Designing a minibinder against an actinomycete acyl-CoA thioesterase

The starting design was a 65-residue minibinder that lay against an acyl-CoA thioesterase from Actinomycetes, using one strand and two helices. Every structure and binding outcome described here was computed, and nothing was measured.

Target, possibly a single domain of the enzyme: MSARNETAWRMFENDRASKNLGMRLVRADHGTAVVEMTVGPLMVNGHGIAHGGFVFTLADTAFACACNTDGGGVTVAAGADVTFVAAAREGDVLVATAQERTLYGRSGLYDVTVRRDGEVVAEFRGRSRTLAPRA

Starting design: SKSEELVFGNIRVRNRRVDGIFSARVEFIPDDDEDEDEALEKPSSSEAKSLIISAINWFEDNSRS

The binder's third strand paired with a target strand. Its Phe22, Ala24, Val26 and Phe28 made backbone hydrogen bonds with target Phe84, Val82, Ala80 and Ala78 respectively, while its Arg25 formed a salt bridge with target Asp81. The binder's first helix set Asp37 and Glu41 against a basic patch made by target Arg106, Arg129 and Arg134. Its second helix brought Ile52, Ile53, Ile56, Asn57 and Glu60 onto the target stretch from His51 to Thr57. Each round edited the best design so far, called the template, and was judged against it.

Round 1. A24V left the predicted stability of the complex about the same, and the template was kept. Like alanine, valine at this third-strand position made a backbone hydrogen bond with target Val82, and the neighbouring binder Ser23 gained a hydrogen bond to target Thr83. Strand pairing uses main-chain atoms, which probably explains why a modestly larger, strand-friendly side chain was tolerated.

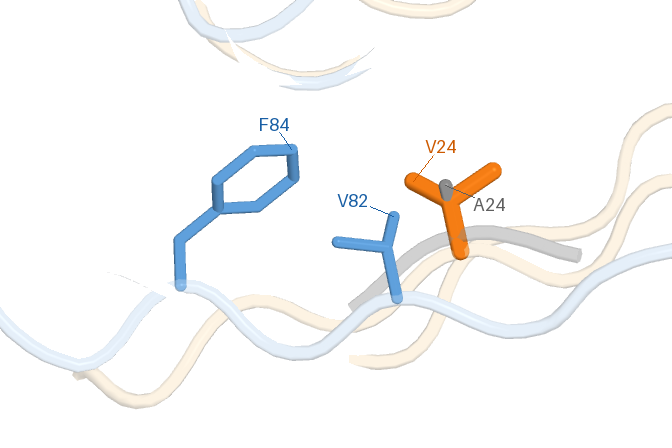
A24V is shown with the old side chain in gray, the new one in orange, and target Val82 and Phe84 in blue. Here and below, any dashes link polar atoms that lie close in one sampled model; only those that persist from model to model count as bonds in the text.

Round 2. N57P was predicted to destabilize the complex greatly and was discarded. In the binder's second helix, Asn57 had rested against target His51 and hydrogen-bonded to the backbone of target Gly53. Proline only grazed target His51 and Gly52, and binder Glu60 lost its bond to the Gly52 backbone. Proline has no side-chain amide and tends to disrupt helices, so it probably damaged both the contact and its support. New contacts from binder Lys49 to target Ser18 and Thr61, and from binder Trp58 to target Asn45, did not compensate.

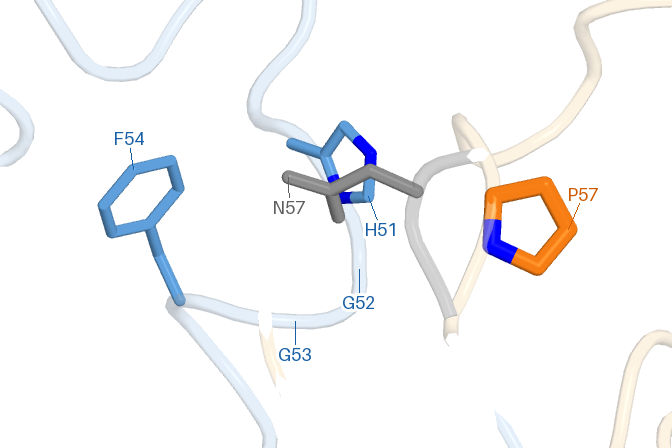
N57P is shown beside target His51, Gly52, Gly53 and Phe54.

Round 3. I53D made the design less likely to bind, by the model, so the template stayed. Binder Ile53, on the second helix, had packed against target Gly53 and Thr57. Aspartate kept the glycine contact but exchanged the packing on threonine for a hydrogen bond. That bond probably could not repay the loss of nonpolar contact and the cost of drawing a carboxylate out of water.

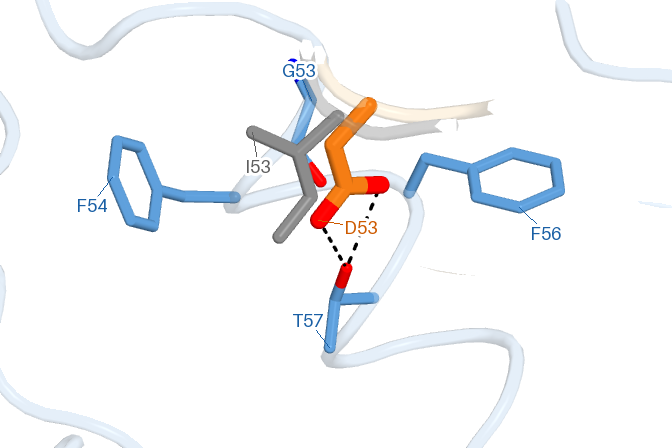
I53D is shown with target Gly53, Phe54, Phe56 and Thr57.

Round 4. A24R+E27Y gave a large predicted loss and was not kept. On the third strand, binder Ala24 had paired with target Val82, while binder Glu27 had only brushed target Ala78, Gly79 and Arg127. The edited binder could not be placed reliably, leaving no new contacts to interpret. Added bulk or charge may have disturbed the strand pairing, but neither edit could be blamed alone.

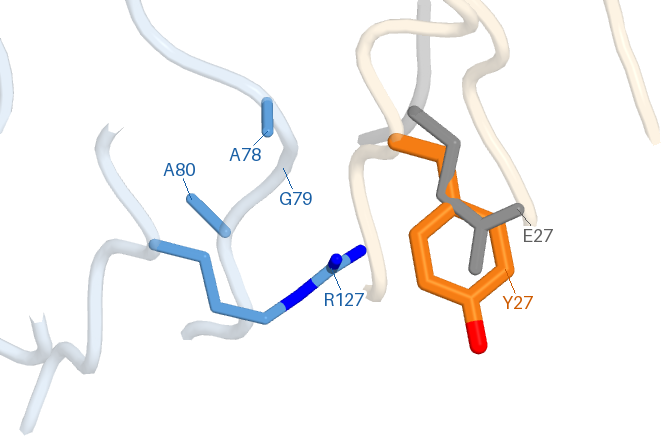
E27Y is shown near target Ala78, Gly79, Ala80 and Arg127.

Round 5. I21V made no appreciable difference to predicted binding, and the template stood. Both isoleucine and valine at this third-strand position made only glancing contact with target Thr83 and Phe84. Removing one carbon at the margin of the interface apparently cost little.

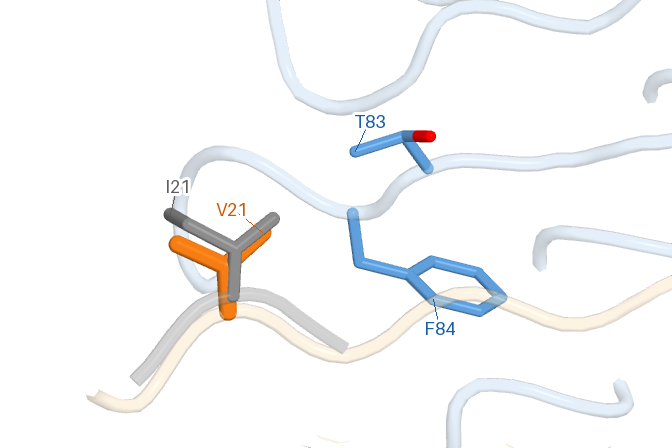
I21V is shown next to target Thr83 and Phe84.

Round 6. I56L was predicted to destabilize the complex and was dropped. From the second helix, binder Ile56 had reached target Gly52, Gly53, Phe56 and Phe84, spanning the target's helix and strand. Leucine retained Gly53 and Phe56 but lost the other two, although binder Glu60 gained contact with target His51. The two side chains are isomers of similar hydrophobicity, so the loss suggested that this site was sensitive to where the side chain branched.

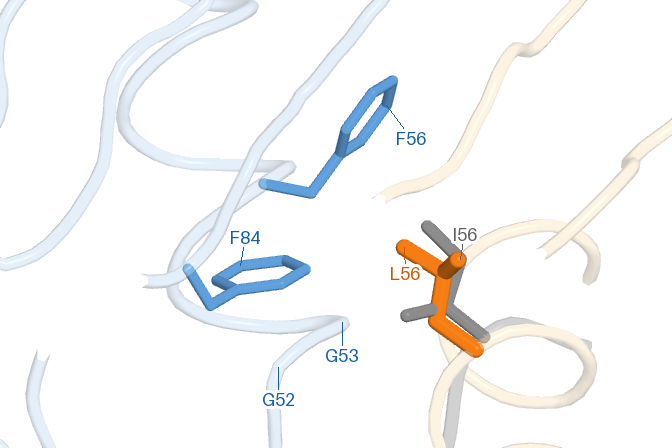
I56L is shown among target Gly52, Gly53, Phe56 and Phe84.

Round 7. With E27H+I52T, the design became far less likely to bind, by the model, and the template was retained. Binder Glu27 had lain at the fringe of target Ala78, Gly79 and Arg127, whereas binder Ile52, on the second helix, had pressed against target Phe56. No trustworthy arrangement of the edited complex emerged. A smaller, more polar threonine could have covered that aromatic ring poorly, but its effect was not separated from that of the histidine. As in round 4, Glu27 had been replaced, so it may have mattered more than its light contacts implied.

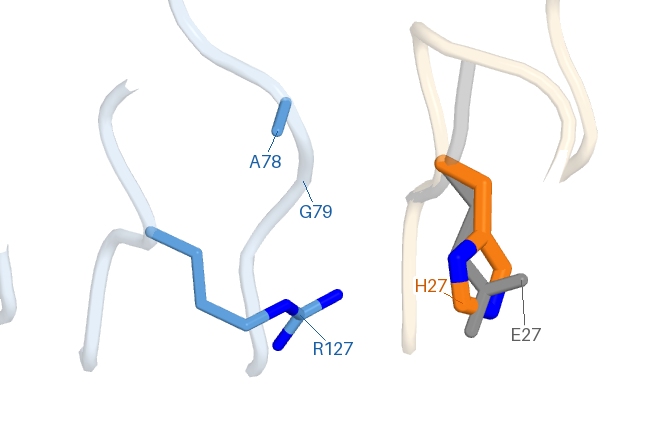
E27H is shown near target Ala78, Gly79 and Arg127.

Round 8. E41D was neutral in the prediction and was not adopted. On the first helix, aspartate preserved both the contact with target Leu131 and the salt bridge with target Arg134, while binder Glu36 gained contact with target Arg129. Arginine is long and flexible, and could plausibly meet an acid of either length.

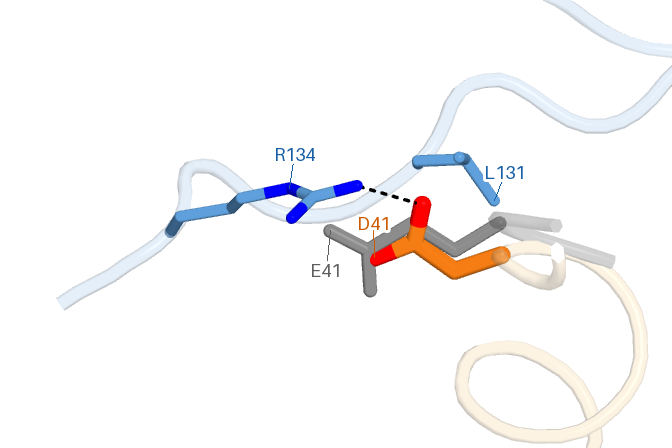
E41D is shown with target Leu131 and Arg134.

Round 9. A24E brought a predicted loss, leaving the template in place. Glutamate kept the backbone bond to target Val82 and also packed against that residue. However, binder Phe22 lost its packing on target Phe84, and binder Ser23 traded its packing on target Thr83 for a hydrogen bond. Since valine had been tolerated here, the longer, charged side chain probably unsettled its neighbours along the strand.

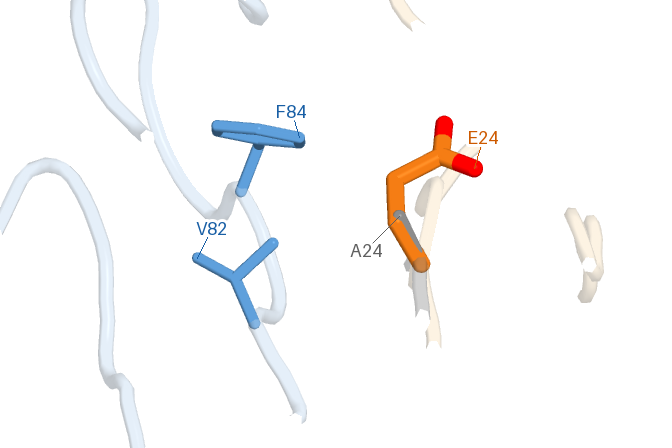
A24E is shown beside target Val82 and Phe84.

Round 10. R25T+I56Y was predicted to destabilize the complex severely and was rejected. Binder Arg25 had packed against target Asp81 and formed a salt bridge with it, while binder Ile56 had nestled among target Gly52, Gly53, Phe56 and Phe84. Afterwards the binder's position was too uncertain to assign contacts. Threonine cannot make a salt bridge and tyrosine is much bulkier than isoleucine, so either or both could have been responsible.

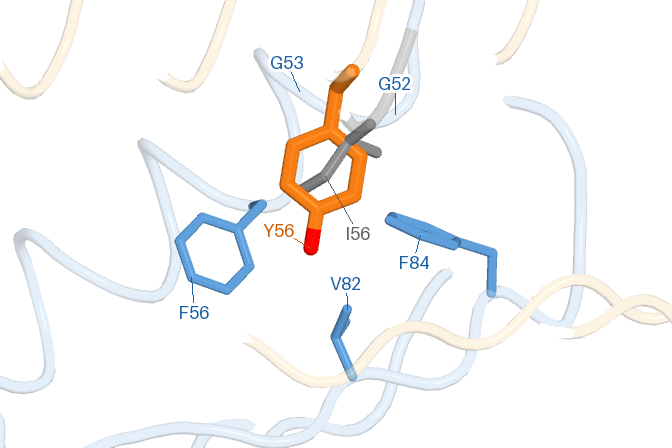
I56Y is shown with target Gly52, Gly53, Phe56, Val82 and Phe84.

Round 11. E4A+S46D brought a predicted gain, and both edits entered the template. Position 4, on the binder's first strand, had no persistent target contact before or after. Position 46, on the second helix, went from no persistent contact to a faint one with target Ala17. These contacts did not explain the gain. Aspartate often stabilizes the beginning of a helix, which offered one possible reason, but neither edit was tested alone.

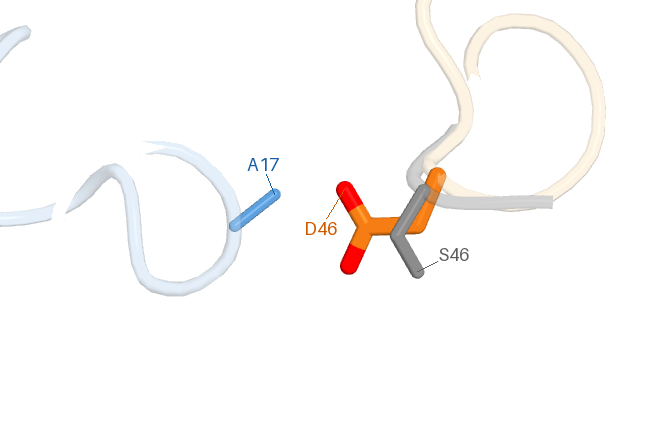
S46D is shown near target Ala17.

Round 12. D33G left the design about as likely to bind, by the model, and was not carried forward. Neither residue at this binder loop position held a contact with the target. Elsewhere, the backbone bond between binder Phe28 and target Ala78 disappeared, suggesting that this end of the strand pairing could loosen at little cost.

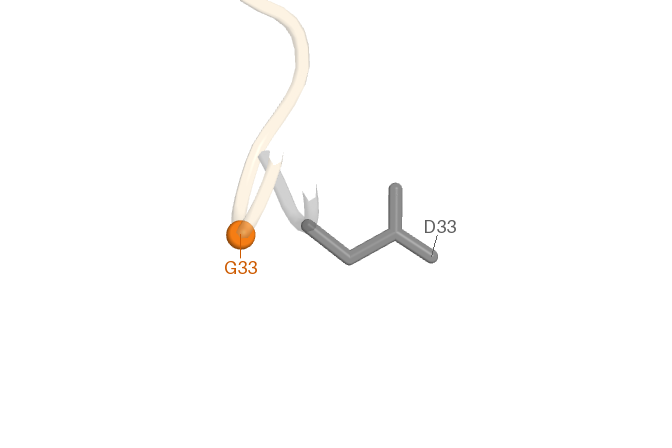
D33G is shown, with no target residue close enough to be drawn.

Round 13. P43G was predicted to stabilize the complex and joined the template. Neither proline nor glycine at this position in the first helix engaged the target consistently, so direct contacts offered no explanation. Proline restricts the backbone, and removing it may have eased strain where the binder's first helix led into its second.

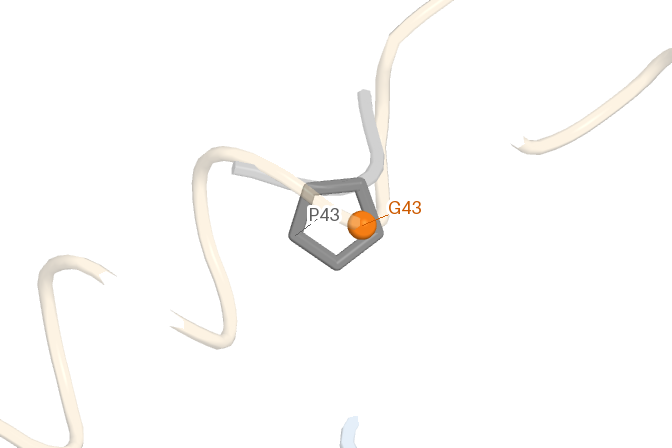
P43G is shown, with no target residue within drawing range.

Round 14. F28W produced neither a predicted gain nor a loss, so the template kept phenylalanine. Both rings, projecting from the third strand, lay over target Ala77, Ala78 and Gly79, and the backbone bond to Ala78 remained. These small target residues probably presented an open surface that accommodated a larger ring without rewarding it.

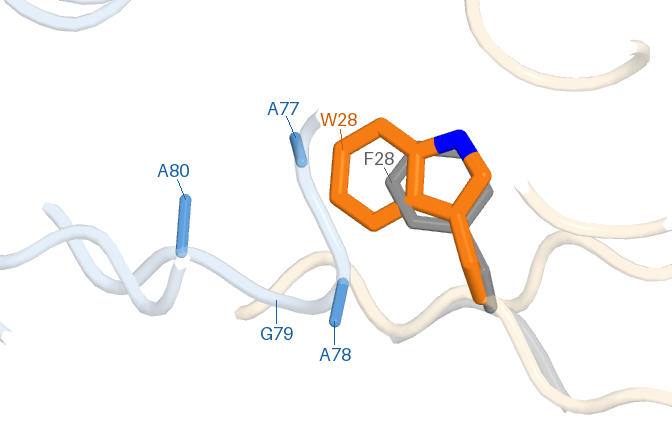
F28W is shown with target Ala77, Ala78, Gly79 and Ala80.

Round 15. F28Y+E60K made binding less likely, by the model, and was set aside. Tyrosine reproduced the contacts of binder Phe28. On the second helix, lysine lost the hydrogen bond that Glu60 had made to the backbone of target Gly52 and merely skimmed target Ile49, Ala50 and Gly52, while binder Asp61 gained a bond to target His51. A carboxylate can accept a hydrogen bond from a backbone amide, whereas a charged lysine side chain cannot. This made E60K the likelier cause, although it was not isolated.

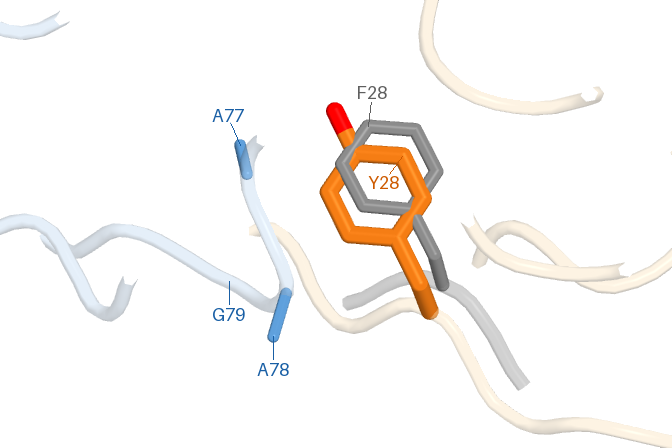
F28Y is shown beside target Ala77, Ala78 and Gly79.

Round 16. After D37Y, predicted stability was essentially unchanged, and the template stayed. On the first helix, binder Asp37 had formed salt bridges with target Arg106 and Arg129, touched target Leu131 and bonded to the backbone of target Ala132. Tyrosine instead packed against target Leu131 and Arg134. Binder Glu36, Leu40 and Ile53 gained contacts with target Arg129, Val76 and Phe54 respectively, while binder Glu41 lost its packing on Leu131. The new packing apparently offset the lost polar interactions.

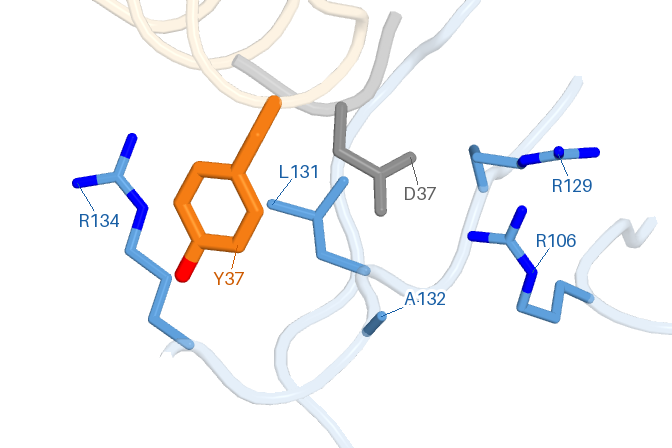
D37Y is shown among target Arg106, Arg129, Leu131, Ala132 and Arg134.

Round 17. A39V made the design more likely to bind, by the model, and was taken into the template. This first-helix position had no lasting target contact with either side chain, and binder Phe28 lost its backbone bond to target Ala78. The contacts therefore did not account for the gain. Valine may have improved packing within the binder itself.

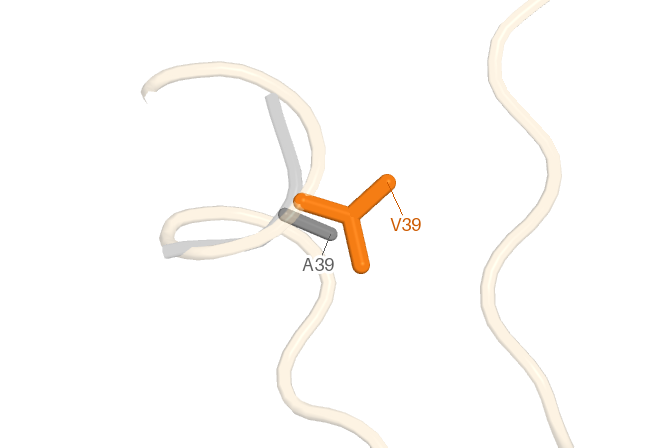
A39V is shown, with no target residue near enough to appear.

Round 18. F8I had little effect on predicted binding and was not retained. Neither side chain, on the binder's first strand, stayed in contact with the target. Exchanging one hydrophobic residue for another here was apparently compatible with the fold.

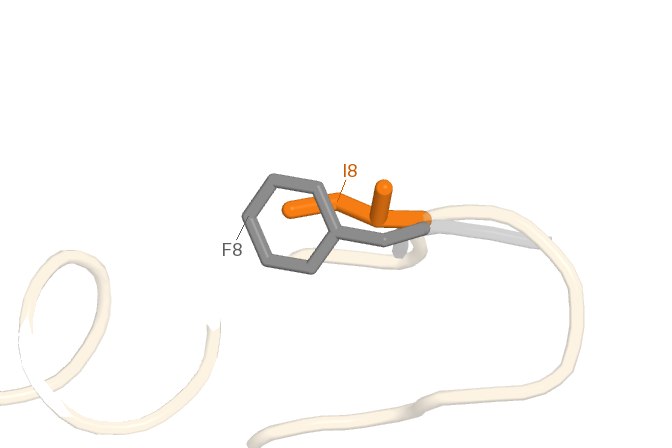
F8I is shown, with no target residue close enough to include.

Round 19. I56Y caused a large predicted loss, and the template kept isoleucine. Where binder Ile56 had contacted target Gly52, Gly53, Phe56 and Phe84, tyrosine retained only Phe56. A new contact between binder Glu60 and target His51 did not make up for this. The large, polar-tipped ring probably could not settle against the glycines, which agreed with the shape preference suggested by leucine. This edit alone could thus have produced the loss in round 10, leaving the effect of R25T unknown.

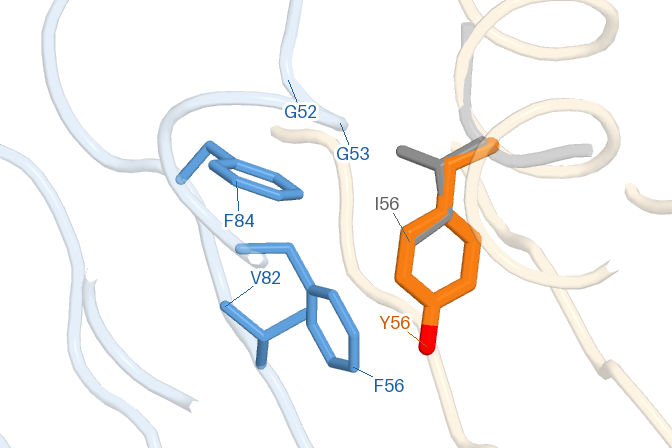
I56Y is shown beside target Gly52, Gly53, Phe56, Val82 and Phe84.

The best design overall came from round 17 and carried E4A+A39V+P43G+S46D. By the model, it was far more likely to bind than the starting design, and its interface was predicted with confidence.

Final design: SKSAELVFGNIRVRNRRVDGIFSARVEFIPDDDEDEDEVLEKGSSDEAKSLIISAINWFEDNSRS

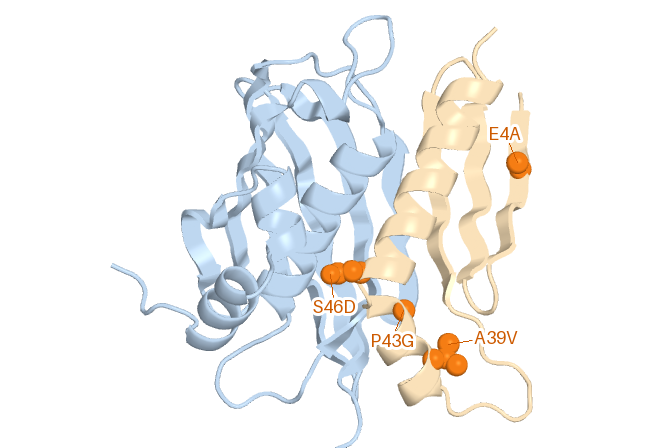
The final complex is shown with the target in pale blue, the binder in pale orange, and the side chains that differ from the start as orange spheres.

The predictions favored a binder whose strand paired with target Ala80, Val82 and Phe84. Along that strand, the best design kept Phe22 against target Phe84, Arg25 against target Asp81 and Val26 against target Phe56, although none was varied alone. Binder position 24 suited a small, uncharged residue, and position 28 accepted phenylalanine or tryptophan. At the target's arginine patch, binder Glu36, Asp37 and Glu41 supplied complementary charge, with room for a shorter acid at 41 or tyrosine at 37.

The second helix was more demanding. The predictions favored isoleucine at binder position 56 and a nonpolar side chain at 53, with Ile52 alongside, and with Asn57 and Glu60 hydrogen-bonding to the backbone of the target's glycines. They argued against leucine or tyrosine at 56, aspartate at 53, proline at 57 and glutamate at strand position 24. With less certainty, since the edits came in pairs, they also disfavored replacing binder Glu27, Ile52 or Glu60. Every predicted gain came from positions with little or no target contact, so the favored course was to preserve the interface side chains and refine the scaffold that held them.